Target, a cupin domain-containing protein from Bacillaceae: MTIKKAEESQTFNDARFTKNILFKEEGTTAFILNFLPGQTLPPHPHPGAHVYLFVMEGSGICTIDNEKHDISAKDVIHCEDKQILSVENNGHAPLSIYVVLAKKS
Starting binder, a nanobody (VHH) of 121 residues: EVQLVESGGGLVQPGGSLRLSCAASGSFSSIYVMAWYRQAPGKGRELVAGIFSSGSTYYADSVKGRFTISRDNAKNTLYLQMNSLRPEDTAVYYCAFLDFDSDGFPESDYWGQGTLVTVSS

This is the structural model for those sequences.
């Protein structure tokens, strides 16, 4: 059993979003993505993995296969491996998202 | 560090064809995607087509059957063959390299300068 304080992994970089790994196991990785206002995760697929996102703090836009969705704290999102995901912090406050990548069996 | 240089954009009539090229250099992880994105005025950047290090390909639904992505490993060059072009294909096209970490998530992204494609009569 391992417990981590998520706020210790809410670190930010002025140049681009950050990715801070919390747990890495065979077939599963959990991490926190952190976005200052204006920062983005570009549109991309996920080779062979399901993506589960939980918005910890802040708000933004999550786009899946060209469909834009406003997201905010406590929203839970699932993206299949063939879907194209992007994220944008279009607000004025930091955005942090807990993410689990789970390889398909 | 990955460096990308694009070419092949221009003005073309509807129904015409263009071939975009992207010369790539640098060191990669074992998992990566080389891709073409596009951005039309007033719109967000859209993934058009990608080719994985495995050779598998991806195409956006809007371009399936009209665009073909390929690479020449000897020249380290990525291509996009665009056929049956339509006015809605007008955009700045960007070559991109998404370097994935061992868990399959984008760790680093590299972009070319963009090349303009205009489709009009």
């Amino acid at each position: 059993m391992t417990i981590k304080k998520a706020e210790e992994s809410q670190t930010f970089n002025d140049a681009r979003f950050t990715k801070n790994i919390l747990f890495k196991e065979e077939g599963t990785t959990a991490f926190i993505l952190n976005f200052l206002p204006g920062q983005t995760l570009p549109p991309h697929p996920h080779p062979g993995a399901h993506v589960y996102l939980f918005v910890m703090e802040g708000s933004g836009i999550c786009t899946i296969d060209n469909e834009k969705h406003d997201i905010s704290a406590k929203d839970v999102i699932h993206c299949e491996d063939k879907q194209i995901l992007s994220v944008e912090n279009n607000g004025h406050a930091p955005l942090s998202i807990y993410v689990v990548l789970a390889k398909k069996s | 560090e990955v460096q990308l240089v694009e070419s092949g954009g221009g003005l073309v009539q509807p129904g015409g064809s263009l071939r975009l090229s992207c010369a790539a250099s640098g060191s990669f992880s074992s998992i990566y995607v080389m891709a073409w994105y596009r951005q039309a005025p007033g719109k967000g950047r859209e993934l058009v087509a990608g080719i994985f290090s495995s050779g598998s390909t991806y195409y956006a639904d809007s371009v399936k059957g009209r665009f073909t992505i390929s690479r020449d490993n000897a020249k380290n060059t990525l291509y996009l063959q665009m056929n049956s072009l339509r006015p809605e294909d007008t955009a700045v096209y960007y070559c991109a390299f998404l370097d994935f970490d061992s868990d399959g998530f984008p760790e680093s992204d590299y972009w070319g300068q963009g090349t303009l494609v205009t489709v009009s009569s």

The site on the target mixes three kinds of surface. Strand residues F31, L33, L41, V51, L85 and L101 are greasy. The loop stretch P42 to P47 alternates prolines with histidines. R16, K19 and K24 add positive charge. In the starting binder, F105 of CDR3 lies against K19, F31, L33, L41 and H46, while P106 touches H44. D101 and D103 form salt bridges with K19, D109 forms one with R16, and S102 hydrogen-bonds to K24. Y37, L47, F52 and Y58 cover the proline loop and I84.

Structures and binding effects alike are computed; plausible as they are, none has been measured. Residues are numbered sequentially along each chain, not by an antibody scheme. Each variant is compared with the baseline, the best design so far, and replaces it only if predicted to be better.

## Variant 1: L98N and S102P

L98 grazes the target's P43 and H44, and S102 hydrogen-bonds to K24. What happens if both CDR3 residues change, to N and P?

Result: The pair is predicted to be deleterious, and the baseline stays. The variant has no reliable modelled placement, so its new contacts cannot be read. Proline's side chain cannot hydrogen-bond to K24 as serine's can, which may contribute, but the two swaps are not separated.

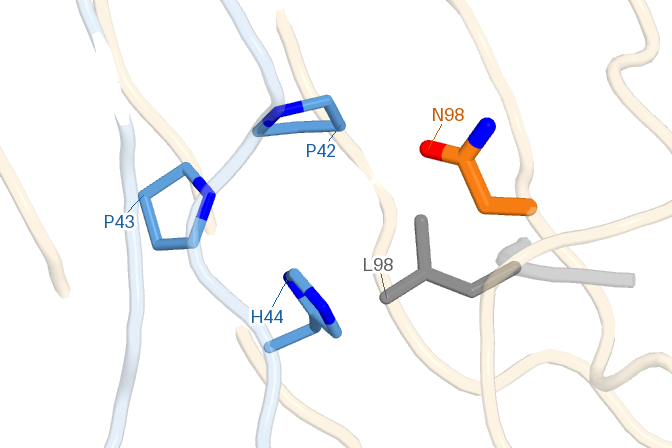
L98N, with the old side chain in gray, the new one in orange and the target's P42, P43 and H44 in blue. These views use one predicted model apiece and draw its polar contacts as dashes; the description keeps to bonds found in a majority of the models.

## Variant 2: F105N

F105 sits among K19, F31, L33, L41 and H46. Can a smaller, polar N take its place?

Result: Predicted affinity falls, so F105 remains. No trustworthy pose emerges for the variant. The likely reason is that asparagine offers little to the greasy F31, L33 and L41 that the phenylalanine ring covers.

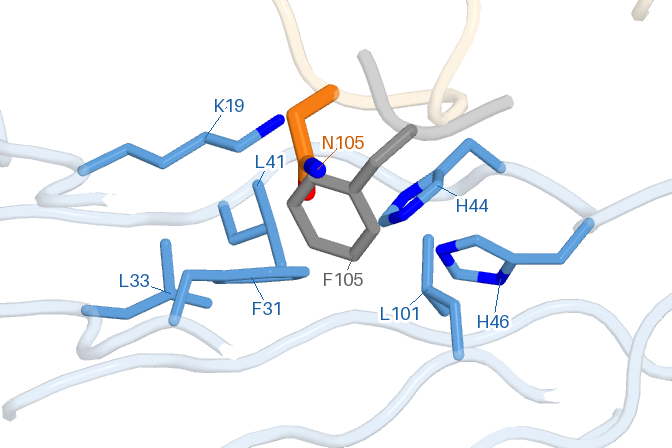
F105N beside the target's K19, F31, L33, L41, H44, H46 and L101.

## Variant 3: D103T

D103 makes a salt bridge with K19 and touches T29. Does the binder need that negative charge?

Result: The swap is predicted to be beneficial, and D103T joins the baseline. T103 hydrogen-bonds to K19 instead and rests against I21 and T29. Y37 and D109 both gain contact with P42, though D109 gives up its salt bridge with R16. A small, uncharged side chain probably suits the neighbourhood of I21 better than a carboxylate does.

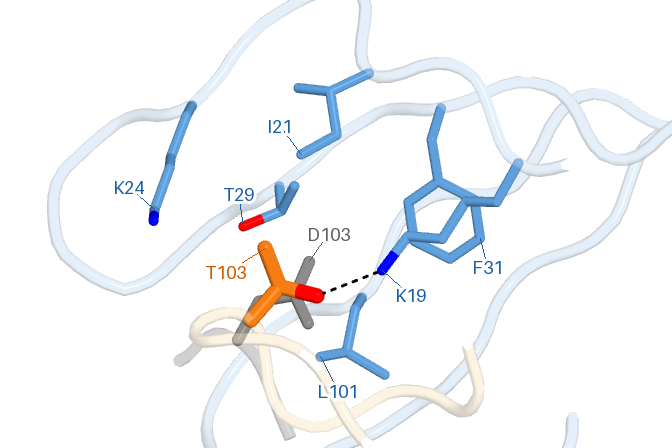
D103T beside the target's K19, I21, K24, T29, F31 and L101.

## Variant 4: F52S and F105W

F52 in CDR2 lies against P47. What if it shrinks to S while F105 grows to W?

Result: The combination is predicted to be deleterious. W105 keeps every contact F105 had and adds L101, yet S52 has no steady target contact and the whole pose shifts. Y37 loses P42 and P43, and L98 loses P42; new contacts from Y58 to K82 and from F100 to P47 do not make up for this in the prediction. The lost proline contacts may explain the fall, but neither swap can be blamed alone.

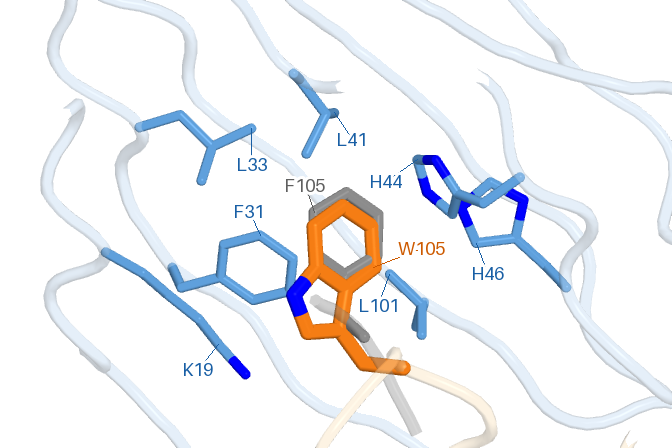
F105W beside the target's K19, F31, L33, L41, H44, H46 and L101.

## Variant 5: F105D

F105 is still in the baseline. How does a negatively charged D fare there, with K19 close by?

Result: Predicted affinity falls sharply. The variant has no dependable pose. A nearby lysine might seem to welcome aspartate, but the short, charged side chain would also face F31, L33 and L41, which probably costs more.

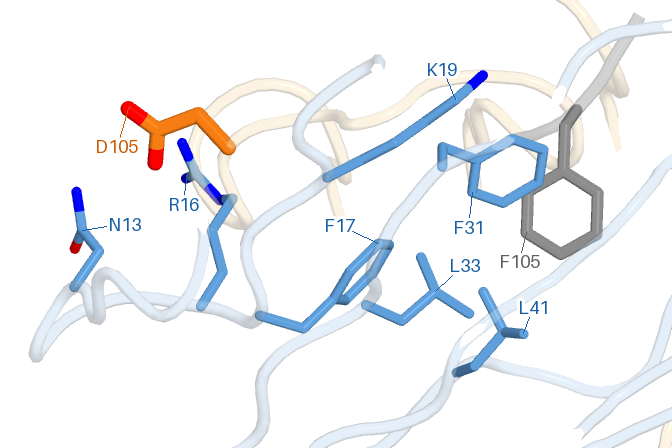
F105D, laid onto the earlier design's pose, with the target's N13, R16, F17, K19, F31, L33 and L41.

## Variant 6: Y58P and P106T

In the current baseline Y58 touches P45, and P106 touches L41 and H44. Can Y58 become P while P106 becomes T?

Result: The pair is predicted to be strongly deleterious. Neither new residue has a confident placement, so the contacts do not show how the damage arises. Y58P removes an aromatic ring and P106T a rigid residue, and the test does not say which matters more.

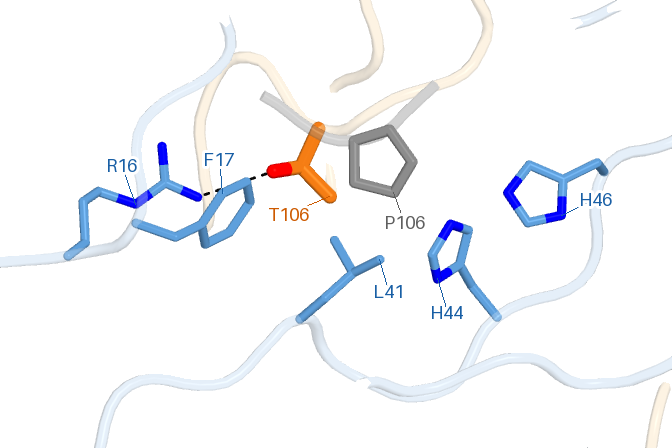
P106T beside the target's R16, F17, L41, H44 and H46.

## Variant 7: T103V

T103 hydrogen-bonds to K19. Does it matter if V, similar in size but unable to make that bond, replaces it?

Result: The swap is predicted to be neutral, and T103 stays in the baseline. V103 keeps T29, loses I21 and gains L101. E107 picks up a salt bridge with K19, while L98 loses P42. The new contacts plausibly offset the missing hydrogen bond.

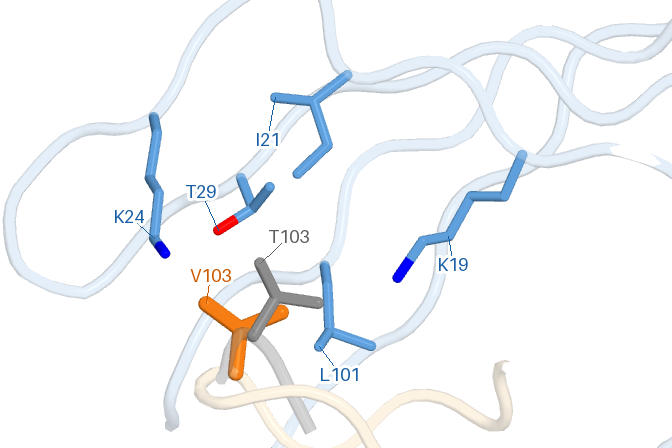
T103V beside the target's K19, I21, K24, T29 and L101.

## Variant 8: S108V and D109K

S108 lies against R16, and D109 against P42. What follows if S108 becomes V and D109 becomes K?

Result: Predicted affinity falls steeply. No reliable pose is available for either residue. One possible factor is that D109K puts a positive charge into a region that already holds the target's R16, but S108V changes at the same time.

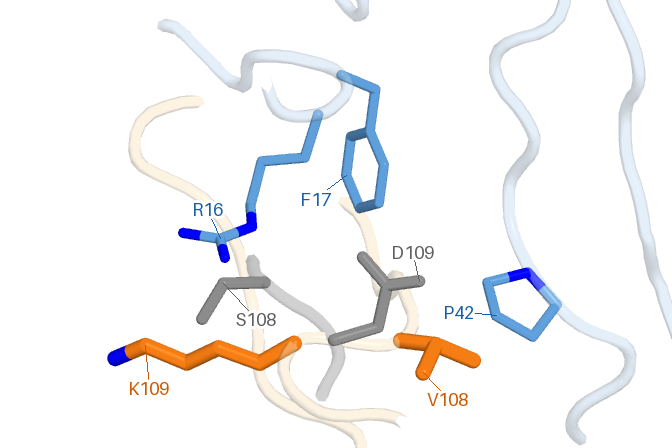
D109K and S108V, laid onto the earlier design's pose, with the target's R16, F17 and P42.

## Variant 9: P106G

Here P106 changes alone, to G. Does the loop need the proline?

Result: Yes, according to the model: this single swap is predicted to be strongly deleterious. P106 contacts L41 and H44, and glycine has no side chain with which to replace those contacts. It also makes a loop more flexible, which may be why no confident pose appears.

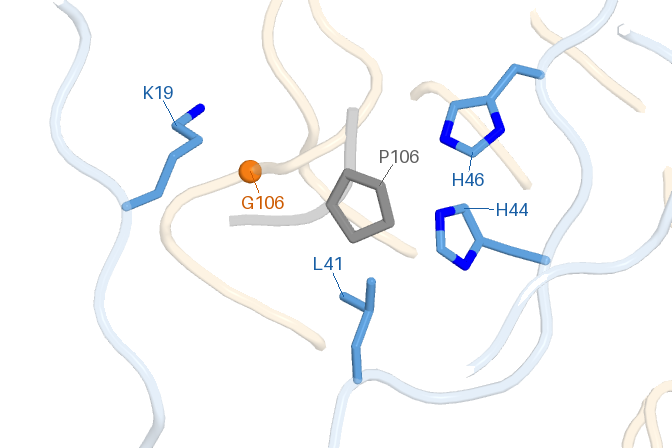
P106G beside the target's K19, L41, H44 and H46.

## Variant 10: F105P and D109K

P replaces F105, and K replaces D109. Can a nonpolar but non-aromatic residue serve at 105 in this pairing?

Result: The pair is predicted to be strongly deleterious, again without a trustworthy pose. Proline is smaller than phenylalanine and has no aromatic ring, so it probably fills the greasy patch poorly. D109K may add to the loss; the pairing leaves the shares unknown.

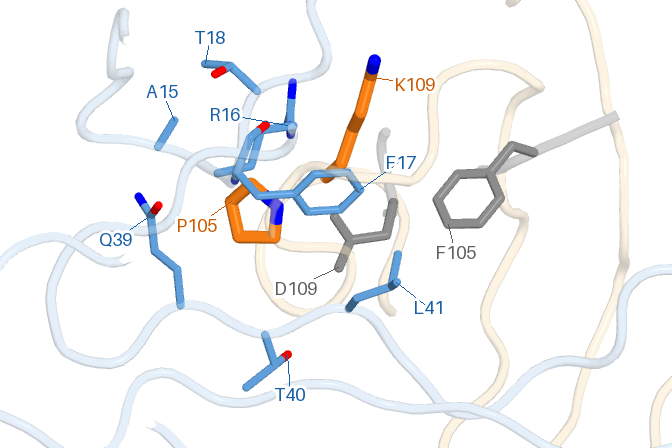
F105P and D109K, laid onto the earlier design's pose, with the target's A15, R16, F17, T18, Q39, T40 and L41.

## Variant 11: F105E

E is longer than D and might reach polar partners. Does that rescue a negative charge at 105?

Result: No; predicted affinity falls. E105 does find partners, hydrogen-bonding to H44 and H46 and touching F31, but contact with K19, L33 and L41 disappears. Y37 and L98 also lose P42, and Y58 loses P45. The new polar bonds seem not to repay the lost greasy contact.

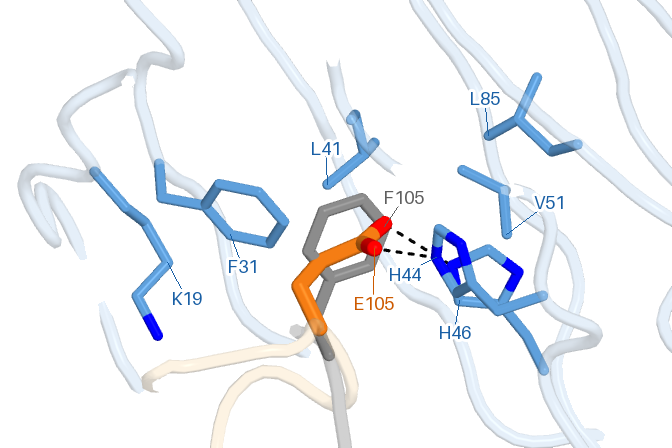
F105E beside the target's K19, F31, L41, H44, H46, V51 and L85.

## Variant 12: Y58N and D101S

Y58 touches P45, and D101 holds a salt bridge with K19. What if they become N and S?

Result: The combination is predicted to be deleterious. N58 only grazes I84, and S101 makes no steady target contact, so the salt bridge is gone. P106 loses L41 as well. Losing both an aromatic contact and a charge pair fits the result, though their shares are unknown.

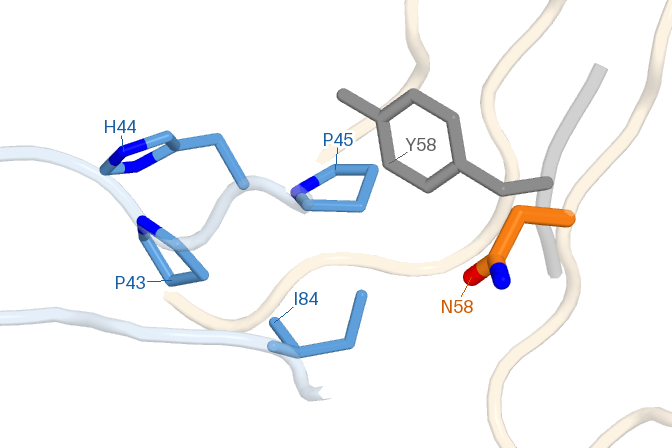
Y58N beside the target's P43, H44, P45 and I84.

## Variant 13: F52L and P106G

P106G returns, now with F52 changed to L. How does the pair compare with the baseline?

Result: Predicted affinity falls, though less severely than with P106G alone. L52 keeps its contact with P47. G106 has only slight contact with R16, F17 and K19, and the hydrogen bonds from S102 to K24 and T103 to K19 vanish. D109 regains a salt bridge with R16 but leaves P42. The contacts do not clearly explain why the pair fares less badly than P106G alone.

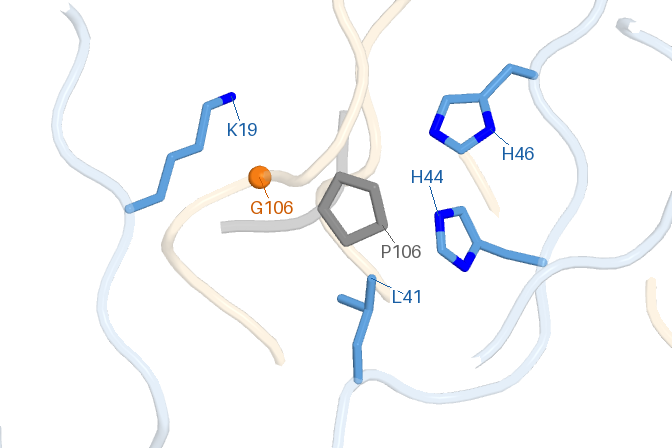
P106G beside the target's K19, L41, H44 and H46.

## Variant 14: Y58W

Y58 now changes alone, to the larger aromatic W. Is more ring surface an advantage?

Result: This single swap is predicted to be deleterious. W58 rests against I84 but no longer touches P45. Aromatic character alone is evidently not enough in the model; tryptophan's bulk may fit less well here.

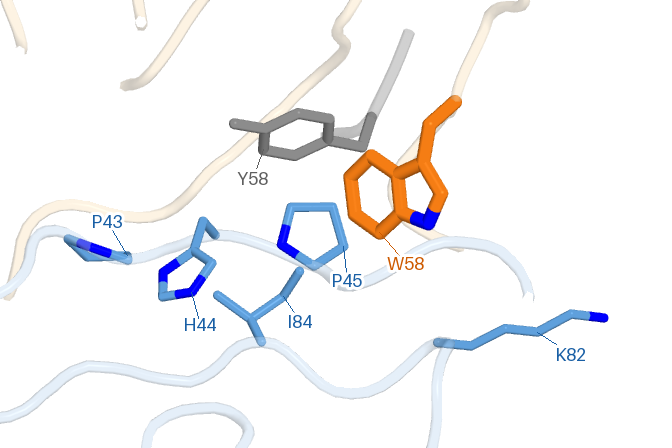
Y58W beside the target's P43, H44, P45, K82 and I84.

## Variant 15: S102G and T103W

S102 becomes G and T103 becomes W. Can a large ring at 103 make up for losing the serine side chain?

Result: Predicted affinity falls. W103 touches K24, G27, T29 and K103, but both hydrogen bonds, S102 to K24 and T103 to K19, are lost. L98, F100 and P106 each lose a contact, with P42, H44 and L41 in turn. The bulky ring may disturb its neighbours, but S102G could also contribute.

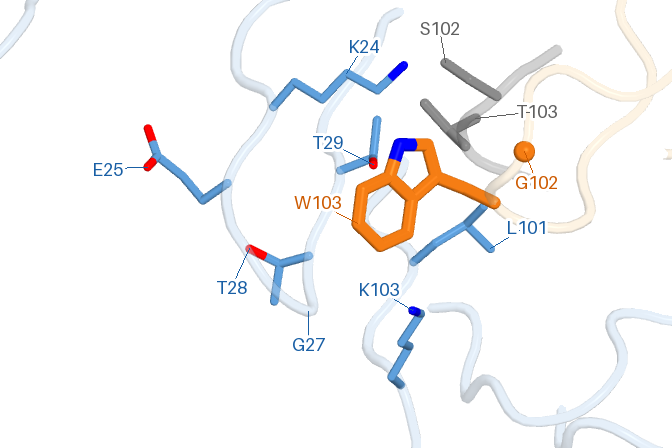
T103W and S102G beside the target's K24, E25, G27, T28, T29, L101 and K103.

## Variant 16: F52Y and F105N

F105N also returns, this time with F52 changed to Y. Does the extra hydroxyl group help?

Result: The pair is predicted to be strongly deleterious, with no confident pose. F105N again puts a polar residue in a greasy patch, a likely contributor. F52Y is never tested alone, so its own effect stays open.

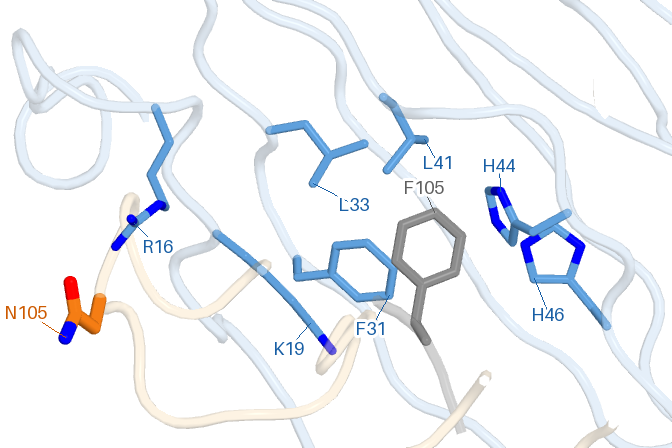
F105N, laid onto the earlier design's pose, with the target's R16, K19, F31, L33, L41, H44 and H46.

## Variant 17: Y58S and E107Y

E107 makes only slight contact with F17. What if it becomes Y while Y58 becomes S?

Result: Predicted affinity falls sharply, and neither residue can be placed reliably. Serine is too small to replace tyrosine's ring against P45, which may matter, but the effect of E107Y is not isolated.

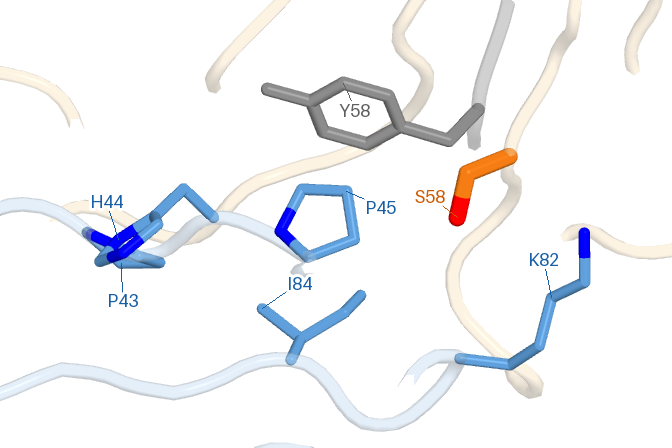
Y58S beside the target's P43, H44, P45, K82 and I84.

## Variant 18: Y58M and P106V

Both replacements are nonpolar: M for Y58 and V for P106. Is greasiness enough?

Result: Apparently not; the pair is predicted to be deleterious. M58 keeps P45 and V106 keeps H44, but V106 loses L41 and Y37 loses P42. The thinner contact fits the fall, without showing which swap causes it.

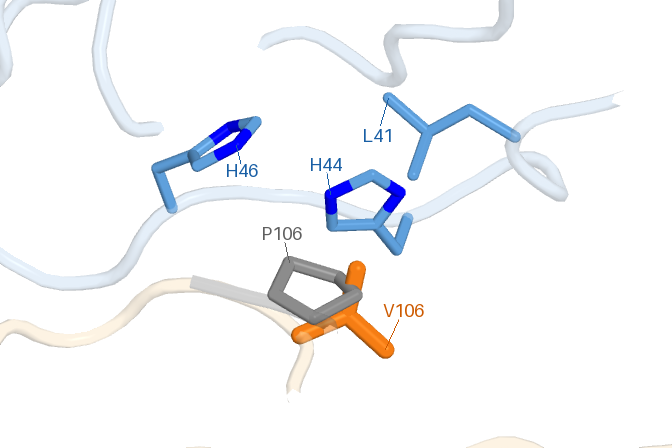
P106V beside the target's L41, H44 and H46.

## Variant 19: I31D and E107K

I31 in CDR1 has no steady target contact, and E107 only grazes F17. What happens if I31 becomes D and E107 becomes K?

Result: The pair is predicted to be strongly beneficial, and both swaps enter the baseline. The contacts hardly account for it: D31 still has no steady contact, and K107 only brushes F17 and K19. Placing a lysine near K19 would not obviously help, so the cause, and each swap's share, remains open.

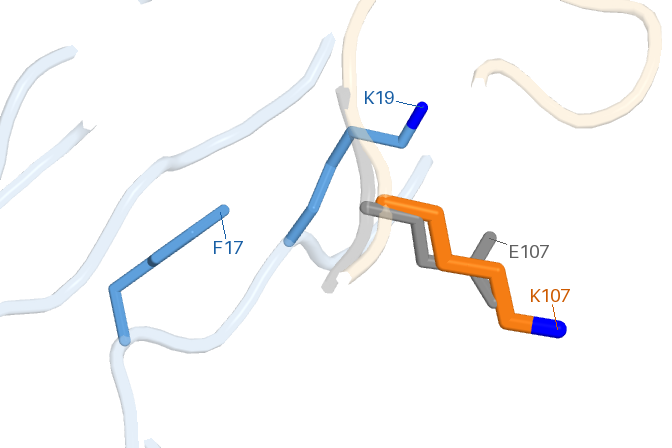
E107K beside the target's F17 and K19.

## The final design

The overall best is the starting binder with D103T, I31D and E107K, and its predicted affinity is far above the start's: EVQLVESGGGLVQPGGSLRLSCAASGSFSSDYVMAWYRQAPGKGRELVAGIFSSGSTYYADSVKGRFTISRDNAKNTLYLQMNSLRPEDTAVYYCAFLDFDSTGFPKSDYWGQGTLVTVSS

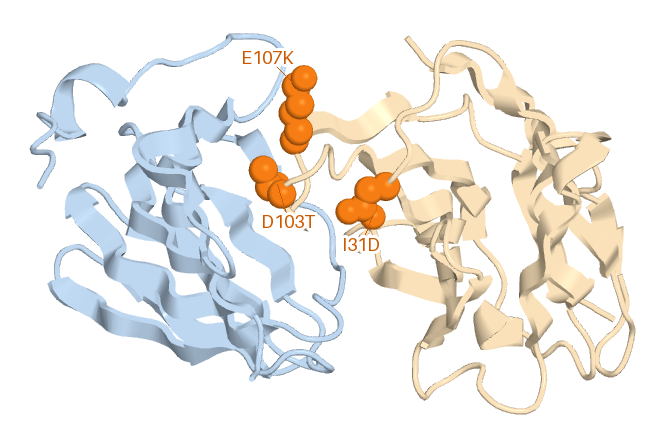
The whole final complex, with the target in pale blue, the binder in pale orange and the side chains that differ from the start as orange spheres.

## What this target wants from a binder

The predictions, with moderate confidence in the final interface, favor an aromatic anchor at 105. F105 reaches F31, L33, L41, H46, L85 and L101, and N, D and E are each predicted to be worse there on their own. W and P also fail, but only in pairs. Polar or charged replacements are best avoided.

P106 should stay: G alone is predicted to be strongly deleterious, and no pair containing T, G or V at 106 does well. Y58 suits the P45 and I84 region; W alone is worse, and pairs with P, N, S or M also fall. F52, Y37, L47 and L98 add nonpolar or aromatic contact along the proline loop, though F52 and L98 are tested only in pairs, and Y37 and L47 not at all.

Around K19 and K24, the model favors modest polar contacts plus one acid. T103 improves on D, V does about as well, and W fails alongside S102G. D101's salt bridge with K19 and S102's hydrogen bond to K24 look worth keeping, on evidence from pairs only. D109K appears in two strongly deleterious pairs, so a positive charge there looks risky. I31D with E107K is worth keeping together, since neither has been tested alone.